# Side-chain changes in an antibody Fv modelled against a VRR-NUC domain-containing protein

The target was a VRR-NUC domain-containing protein from Micrococcales.

Target sequence: MTARDMLAAGMTEDQLQRAVQERATRHGWRWHHETDSRRSNAGLPDLVMVHPVQRRIAFWELKRQSPRAKATDEQRAWLDDAAAAGAEAAIIRPIDLLDGTVDAMLAQRPNHL

Starting Fv, numbered sequentially along each chain: VH: EVQLVESGGGLVKPGGSLRLSCAASGFTFSYYFFSWVRQTPEKRLEWVATIFQEESSGYFPDSVQGRFTISRDNAKNSLYLQMNSLRAEDTAVYYCARLDVDQPSILFDSWGQGTTVTVSS VL: DIVMTQTPLSLSVTPGQPASISCKSSQSLLDSNGLSMLNWYLQKPGQSPQLLIYLASLRFSGVPDRFSGSGSGTDFTLKISRVEAEDVGVYYCLQDEEVPFTFGGGTKVEIK

Predicted structure:
């Protein structure tokens, strides 16, 4: 068992959220995290982010590493619709933070066709 | 200012038990993971235990598995090591250490001063 | 278990001169992303250990730039470009690629 697997299994959703938000800020993103789900439409992802310089919009659902921590059908549908509308959509788990995937996703993209 | 202060060390006979404590201050305790690391009389460093969440049982090397229990009380900013069935080879200075949660590596970024455990007839 | 072998066991250095410490692992410490899972600690006389270098080459906050780490895979080096009196102590490497996490046996650095 690697240190990374051990750390990923131990991380809570709140710890993941704090770390992801710090990384998003460092990469120039403005973000909002909804704290009162009773006032949100069903399935809205935890984290909404914009990068006006790069012209990017992202919707990320944050989950613990556990297989039991699944996105709901409504959350998955919301993420699919966001992607169809041209936003970046993802489910983010602690392993994605620890293996560098989160930083790669937040980083400036080269221009492409 | 980050501080970690260990206590509870002492002299105990083989087969005995001790409970070590680590009192933390100067940071938000619940944001971090914690470990116990010991230093033998020969000055070798050995990882002893790591705990993540208050409700978890932690991780241990085979040398102490089944004899040691790690716990934390987030309300009291405290970390504990329960050591049972102690052996002479458990004689060491025991340090508590803080780990950051968002690094891809086990970083003992703050250490206490240590508490001495001596297991001897 | 991954065995960590440090050399030399001790070294005596004239102030202002460089020092080099070797740490070798029995298995590769490269993780799946190419990170080298090797950290360096210093224990000064009468003190607890303190983190110097992580991920083989990154200096921890507040560590002077005369300390540098290098290496990959199984062979790692800590260098001190100009040894100062405050650098005296025992240096330990730690692998955290695989449980159980294991330390090297230590290298004692003294001023001559």
């Amino acid at each position: 068992m690697t240190a990374r697997d051990m750390l990923a299994a131990g991380m809570t959703e709140d710890q993941l959220q704090r770390a992801v938000q710090e990384r998003a800020t460092r990469h120039g993103w403005r973000w909002h995290h909804e704290t009162d789900s009773r006032r949100s439409n069903a399935g809205l992802p935890d984290l909404v982010m914009v990068h006006p310089v790069q012209r990017r919009i992202a919707f990320w659902e944050l989950k613990r590493q556990s297989p039991r921590a699944k996105a709901t059908d409504e959350q998955r549908a919301w993420l699919d619709d966001a992607a169809a509308a041209g936003a970046e959509a993802a489910i983010i788990r602690p392993i994605d933070l620890l293996d560098g995937t989160v930083d790669a996703m937040l980083a400036q993209r080269p221009n492409h066709l | 200012e980050v501080q970690l202060v260990e206590s509870g060390g002492g002299l105990v006979k083989p087969g005995g038990s001790l409970r070590l404590s680590c009192a933390a201050s100067g940071f938000t305790f619940s944001y971090y993971f914690f470990s116990w690391v010991r230093q033998t009389p020969e000055k070798r460093l050995e990882w002893v235990a790591t705990i993540f969440q208050e409700e978890s049982s932690g991780y241990f090397p085979d040398s102490v598995q089944g004899r040691f229990t790690i716990s934390r009380d987030n309300a009291k900013n405290s970390l504990y090591l329960q050591m049972n069935s102690l052996r002479a080879e458990d004689t060491a200075v025991y340090y508590c250490a803080r780990l950051d949660v968002d690094q891809p590596s086990i970083l003992f970024d703050s250490w206490g001063q240590g508490t001495t455990v001596t297991v001897s007839s | 278990d991954i065995v960590m072998t440090q050399t030399p066991l001790s070294l005596s250095v004239t102030p202002g001169q460089p020092a080099s410490i070797s740490c070798k692992s029995s298995q590769s410490l490269l993780d799946s992303n190419g990170l080298s899972m090797l950290n360096w600690y210093l224990q000064k006389p009468g003190q607890s250990p303190q983190l110097l270098i992580y991920l083989a080459s990154l200096r921890f906050s507040g560590v002077p730039d005369r300390f540098s780490g290098s290496g990959s895979g199984t062979d790692f080096t800590l260098k001190i470009s100009r040894v100062e009196a405050e650098d005296v102590g025992v240096y330990y490497c730690l692998q955290d690629e695989e449980v159980p996490f294991t330390f090297g046996g230590g290298t004692k650095v003294e001023i001559k």

All structures and binding effects described here were computed, and none was measured.

## The contacts around target Met6 and Gln15

The first step changed VH Phe33 to Glu in CDR-H1 and VL Asn33 to Pro in CDR-L1. The phenylalanine had rested against target Leu7, Gly10 and Gln15, while the asparagine only grazed Arg4 and Asp99. (Throughout, residue numbers without VH or VL refer to the target.) With both swaps, predicted engagement was preserved, and the starting design was retained. VH Glu33 hydrogen-bonded to Gln15 and VL Pro33 lay against Arg4, which may have offset the loss of the ring.

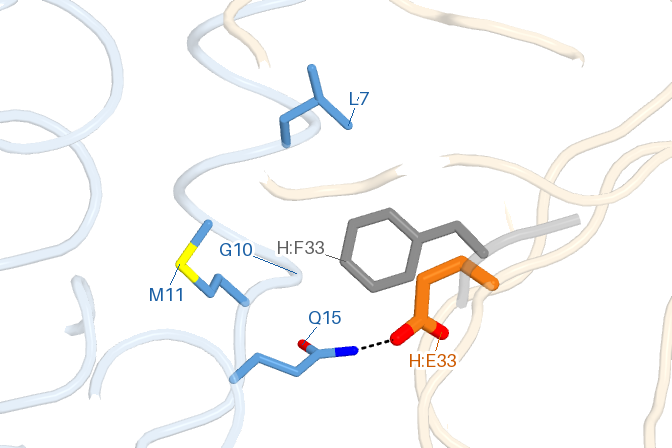
VH Phe33 to Glu is shown near Leu7, Gly10, Met11 and Gln15, with the old side chain gray, the new one orange and target residues blue. Here and below, any dashes link polar atoms that lie close in one sampled model; the text counts only contacts that most of the models share.

The second step changed VH Tyr59 to Asn in CDR-H2 and VL Phe101 to Met in CDR-L3. Both rings had touched Met6, with the tyrosine also reaching Met1 and the phenylalanine Ala3. The pair decreased predicted affinity and was discarded. VH Asn59 held only Met6, and VL Met101 made little contact, suggesting that this nonpolar patch was less well covered.

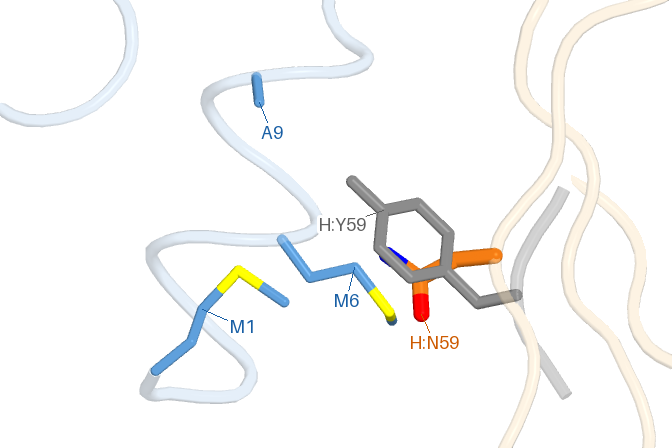
VH Tyr59 to Asn is shown with target Met1, Met6 and Ala9.

The third step changed VH Gln53 to Phe in CDR-H2 and VH Pro104 to Met in CDR-H3. The glutamine had hydrogen-bonded to Gln15 and the Gly10 backbone while touching Thr12, and the proline had brushed Leu7 and Leu98. Computed affinity was reduced, and the swaps were dropped. The complex could not be modelled reliably, so no new contacts could be assigned. Losing the amide's hydrogen bonds or the proline's rigidity could have been responsible.

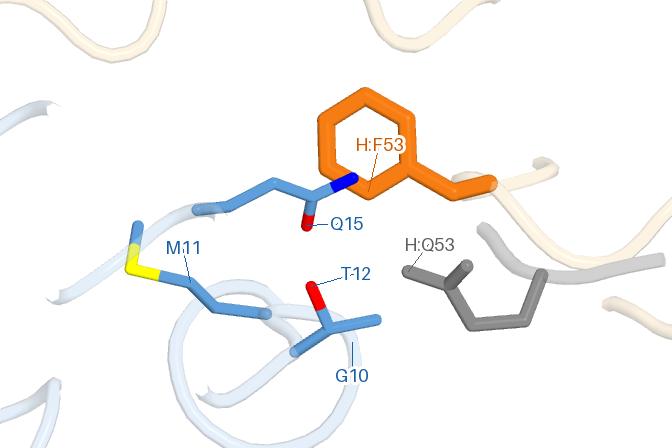
VH Gln53 to Phe is shown with target Gly10, Met11, Thr12 and Gln15.

## CDR-L3 and the target's N-terminus

The fourth step changed VL Leu58 to Asn in CDR-L2 and VL Val99 to Phe in CDR-L3. The leucine had no consistent contact, whereas the valine touched Met1 and Met6 and formed a backbone hydrogen bond with Met1. Engagement was predicted to be enhanced, and this became the best design so far. VL Phe99 kept the valine's contacts, VL Asn58 stayed clear of the target, and VH Pro104 settled against Arg4. A larger nonpolar surface against the methionines was a plausible cause, although the swaps were not separated.

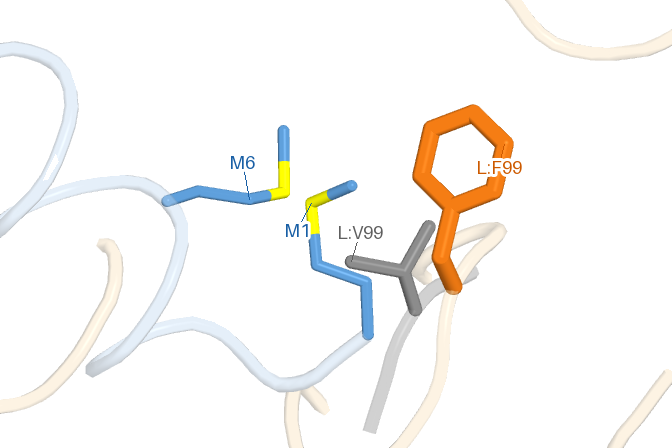
VL Val99 to Phe is shown with target Met1 and Met6.

The fifth step changed VL Glu98 to Tyr, at a position that had only skimmed Met1. This swap decreased modelled affinity and was rejected. The tyrosine made no firmer contact, so local contacts did not explain the result. Farther away, VH Asp102 lost a salt bridge to Arg23 and VH Pro104 left Arg4, perhaps reflecting an indirect disturbance.

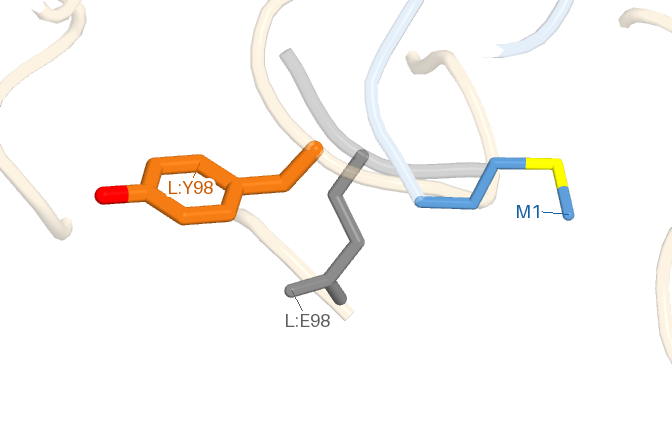
VL Glu98 to Tyr is shown with target Met1.

The sixth step changed VH Ser105 to Thr in CDR-H3 and VL Phe101 to Trp. The serine had lightly touched Ala3 and Leu7, and the phenylalanine had lain against Ala3 and Met6. Predicted affinity was essentially unchanged, and neither swap was adopted. VH Thr105 remained marginal, while VL Trp101 kept Met6 but not Ala3. VL Phe99 also lost its backbone bond to Met1. The larger ring seemed to be tolerated without adding useful contact.

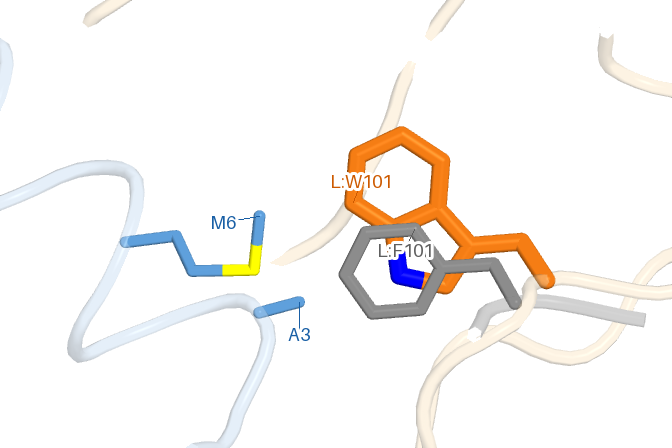
VL Phe101 to Trp is shown with target Ala3 and Met6.

## The heavy-chain loops and the target's helices

The seventh step changed VH Phe52 to Val in CDR-H2 and VH Val101 to Phe in CDR-H3. The former had covered Met6, Leu7 and Gly10, while the latter had only fleeting contact with Met11, Gln15 and Leu98. The binder was expected to engage more strongly, and both swaps were carried forward.

In a shifted pose, VH Val52 kept Leu7 and Gly10 and bonded through its backbone to Gln15. VH Phe101 lay against Leu98, with a backbone hydrogen bond to Arg23. VH Tyr59 gained a bond to the Met6 backbone, and VH Asp102 a salt bridge to Arg26. Moving bulk from one loop to the other may have let the Fv seat more closely.

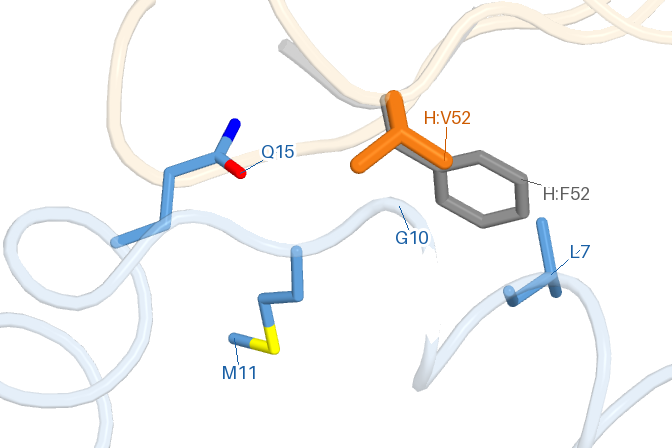
VH Phe52 to Val is shown with target Leu7, Gly10, Met11 and Gln15, with the old binder laid onto the new pose.

The eighth step changed VH Tyr31 to Asn in CDR-H1, where the ring had leaned on Arg18. This swap increased predicted affinity and was kept. VH Asn31 and the VH Ser30 backbone both hydrogen-bonded to Arg18, and the VH Pro104 backbone bonded to Arg4. Arginine is a good hydrogen-bond donor, and a compact amide acceptor probably suited it better than the ring had.

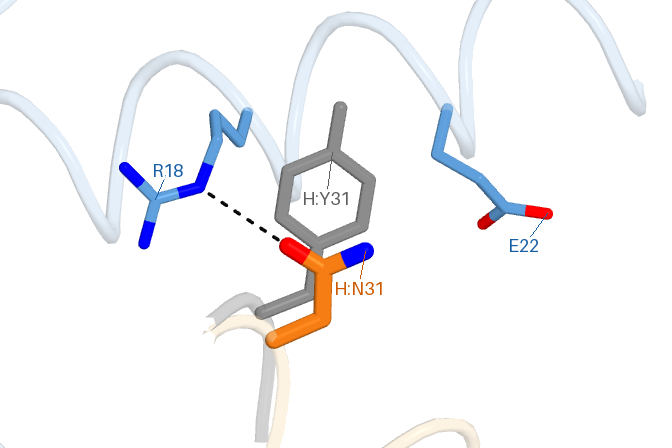
VH Tyr31 to Asn is shown with target Arg18 and Glu22.

The ninth step changed VH Val52 to Gln and VH Asp102 to Gln. The valine had sat against Leu7, Gly10 and Met11, with its backbone bonded to Gln15. The aspartate had formed salt bridges with Arg23 and Arg26, despite lying near the like-charged Glu22. Computed affinity was greatly reduced, and the pair was abandoned.

VH Gln52 bonded to the Met6 backbone but lost Met11 and Gln15. VH Gln102 hydrogen-bonded to Glu22 and, through its backbone, to the arginines. A longer, polar side chain beside Leu7 may have been costly, as may the lost salt bridges, but their shares could not be separated.

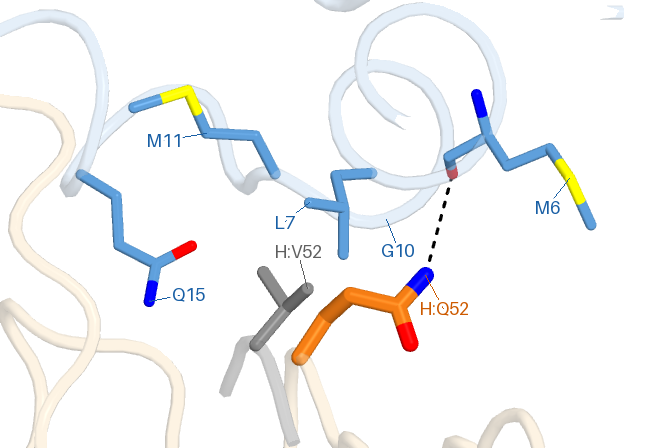
VH Val52 to Gln is shown with target Met6, Leu7, Gly10, Met11 and Gln15.

## Target Leu7 and the surrounding surface

The tenth step changed VH Asn31 to Thr and VL Phe99 to Ala. The asparagine had bonded to Arg18, and the ring by then covered Ala3, Met6 and Leu7. Engagement was predicted to be severely impaired, so neither swap was kept. The pose moved, leaving VH Thr31 only loosely near Gln15 and Arg18, and VL Ala99 with just a backbone bond to Met1. The binder had probably lost both a polar and a hydrophobic anchor.

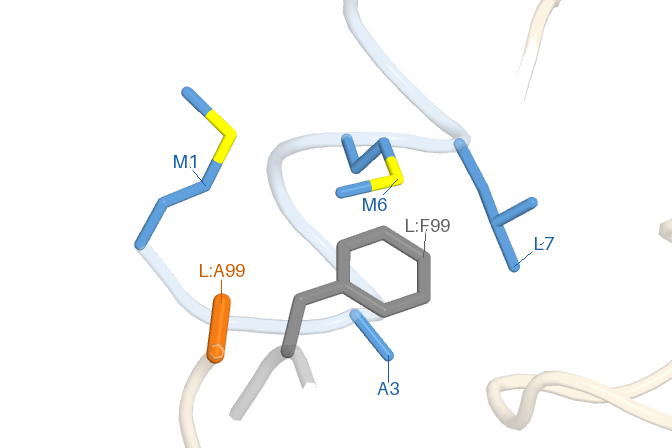
VL Phe99 to Ala is shown with target Met1, Ala3, Met6 and Leu7.

The eleventh step changed VL Phe99 to Leu, again replacing the ring that spanned Ala3, Met6 and Leu7. The swap lowered predicted affinity and was set aside. VL Leu99 retained Ala3 and Met6 but fell short of Leu7. Because this swap was made alone, it suggested that the ring's size and reach mattered as well as its hydrophobicity.

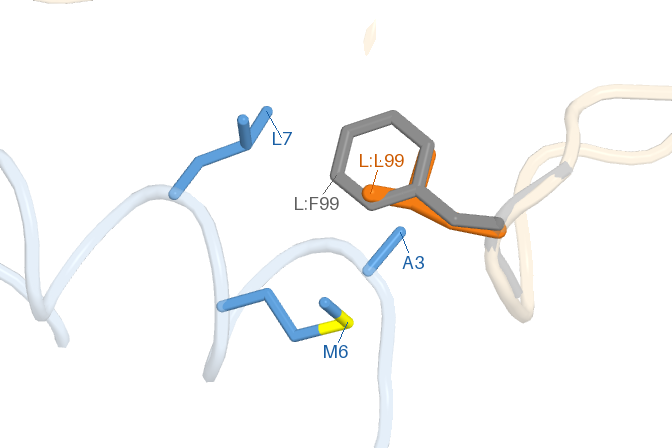
VL Phe99 to Leu is shown with target Ala3, Met6 and Leu7.

The twelfth step changed VH Ser30 to Asp and VH Phe33 to Asp. The serine's backbone had bonded to Arg18, and the ring had rested on Leu7 and Met11. Modelled affinity fell sharply, and the design was discarded. VH Asp30 made no lasting contact, VH Asp33 merely brushed Gln15, and VH Phe101 lost Leu97. A short carboxylate probably covered this nonpolar surface poorly. Charge alone was an incomplete explanation, since VH Glu33 had been tolerated in the earlier pose, with a different accompanying swap.

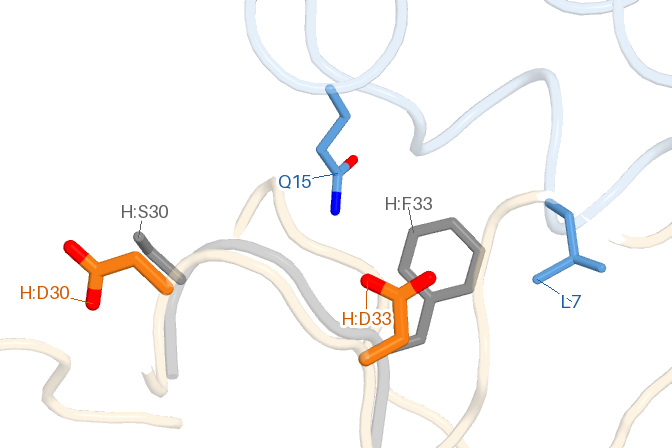
VH Phe33 to Asp and VH Ser30 to Asp are shown with target Leu7 and Gln15, with the old binder laid onto the new pose.

The thirteenth step changed VH Gln53 to Asn and VH Phe101 to Tyr. The glutamine now touched only Thr12, while the phenylalanine lay against Leu97 and Leu98 and bonded through its backbone to Arg23. Predicted engagement was enhanced, making this the best design so far. VH Asn53 hydrogen-bonded to Gln15 and the Gly10 backbone, VH Tyr101 kept its predecessor's contacts, and VH Phe33 reached Leu98. The shorter amide may have fitted the shifted pose better, although the tyrosine could also have contributed.

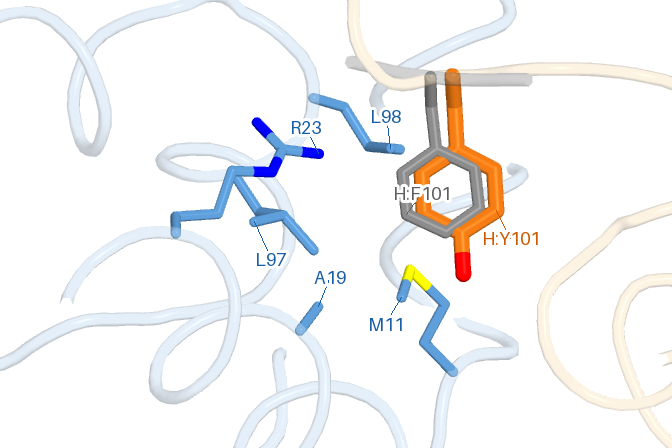
VH Phe101 to Tyr is shown with target Met11, Ala19, Arg23, Leu97 and Leu98.

## The contacts at target Ala3, Arg23 and Gly10

The fourteenth step changed VL Glu97 to Trp in CDR-L3, where the backbone had hydrogen-bonded to that of Ala3. The swap did not appreciably alter predicted affinity and was not retained. VL Trp97 kept the bond, which needs no particular side chain, and added contact with Thr2. That gain may have been cancelled as VH Val52 left Leu7 and VL Met37 left Arg4.

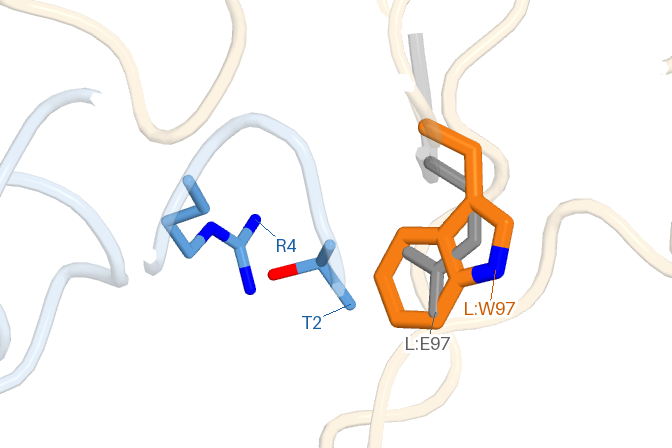
VL Glu97 to Trp is shown with target Thr2 and Arg4.

The fifteenth step changed VH Ser30 to Val and VH Asp102 to Tyr. The serine was by then only loosely near Arg18, while the aspartate still paired with Arg23 and Arg26. Computed affinity was about the same, and the best design so far stood. VH Val30 remained peripheral. VH Tyr102 lay against Arg23, Arg26 and Asp103, with a backbone bond to Arg23, suggesting that aromatic contact could substitute for the salt bridges.

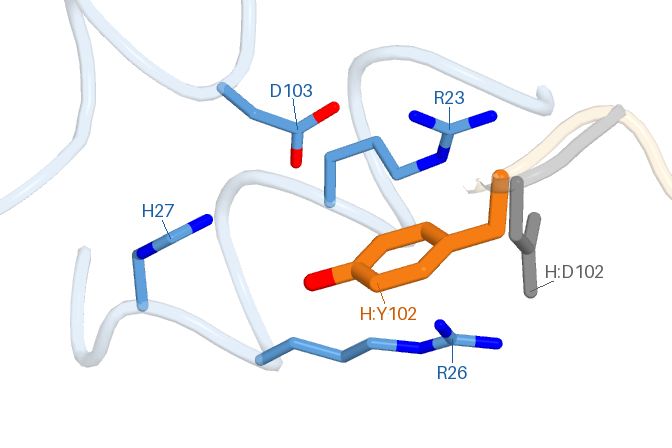
VH Asp102 to Tyr is shown with target Arg23, Arg26, His27 and Asp103.

The sixteenth step changed VH Phe33 to Met and VH Asn53 to Leu. The ring had bridged Leu7, Met11 and Leu98, and the amide had bonded to Gln15 and the Gly10 backbone. Engagement was expected to be greatly impaired, and both swaps were rejected. VH Met33 held only Leu7. VH Leu53 touched Met11 and Gln15 and bonded to Gln15 through its backbone, but lost Gly10. Reduced nonpolar coverage and the missing amide may both have contributed.

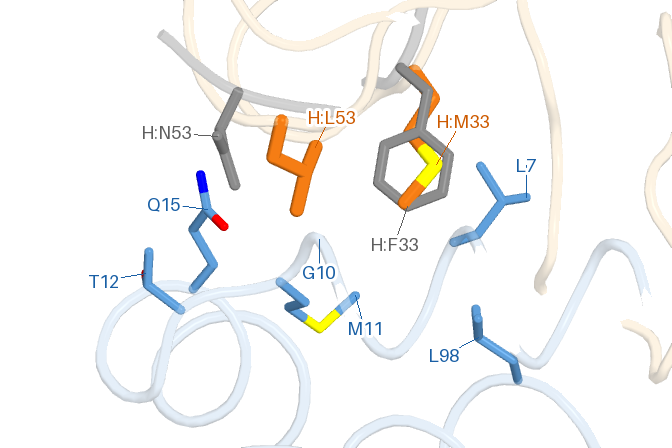
VH Asn53 to Leu and VH Phe33 to Met are shown with target Leu7, Gly10, Met11, Thr12, Gln15 and Leu98.

## The interface as a whole

The best design overall came from the thirteenth step, with a confidently modelled interface and much stronger predicted binding than the start. It carried VH Asn31, Val52, Asn53 and Tyr101, together with VL Asn58 and Phe99.

Final sequence: VH: EVQLVESGGGLVKPGGSLRLSCAASGFTFSNYFFSWVRQTPEKRLEWVATIVNEESSGYFPDSVQGRFTISRDNAKNSLYLQMNSLRAEDTAVYYCARLDYDQPSILFDSWGQGTTVTVSS VL: DIVMTQTPLSLSVTPGQPASISCKSSQSLLDSNGLSMLNWYLQKPGQSPQLLIYLASNRFSGVPDRFSGSGSGTDFTLKISRVEAEDVGVYYCLQDEEFPFTFGGGTKVEIK

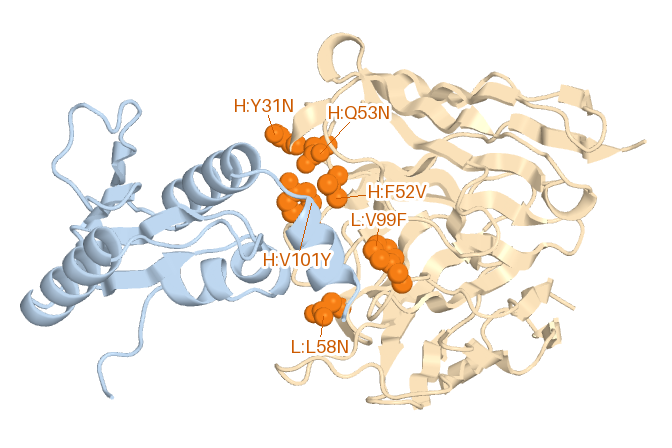
The final complex is shown with the target pale blue, the binder pale orange and side chains that differ from the start as orange spheres.

The predictions favored aromatic cover of the target's nonpolar surface: VL Phe99 over Ala3, Met6 and Leu7, VH Phe33 over Leu7, Met11 and Leu98, and Tyr or Phe at VH 101 against Leu97 and Leu98. VH Tyr59 and a ring at VL 101 completed the cover near the N-terminus, with the small VH Val52 beside Gly10.

At polar sites, they favored short amides, with VH Asn31 facing Arg18 and VH Asn53 facing Gln15 and the Gly10 backbone. VL Asp31 paired with Arg4, while Arg23 and Arg26 accepted either Asp or Tyr at VH 102.

Single swaps argued against Leu at VL 99 and Tyr at VL 98 or VH 31. Paired swaps, less conclusively, argued against Ala at VL 99, Asp or Met at VH 33, nonpolar residues at VH 53, glutamines at VH 52 and 102, and removing the rings at VH 59 and VL 101.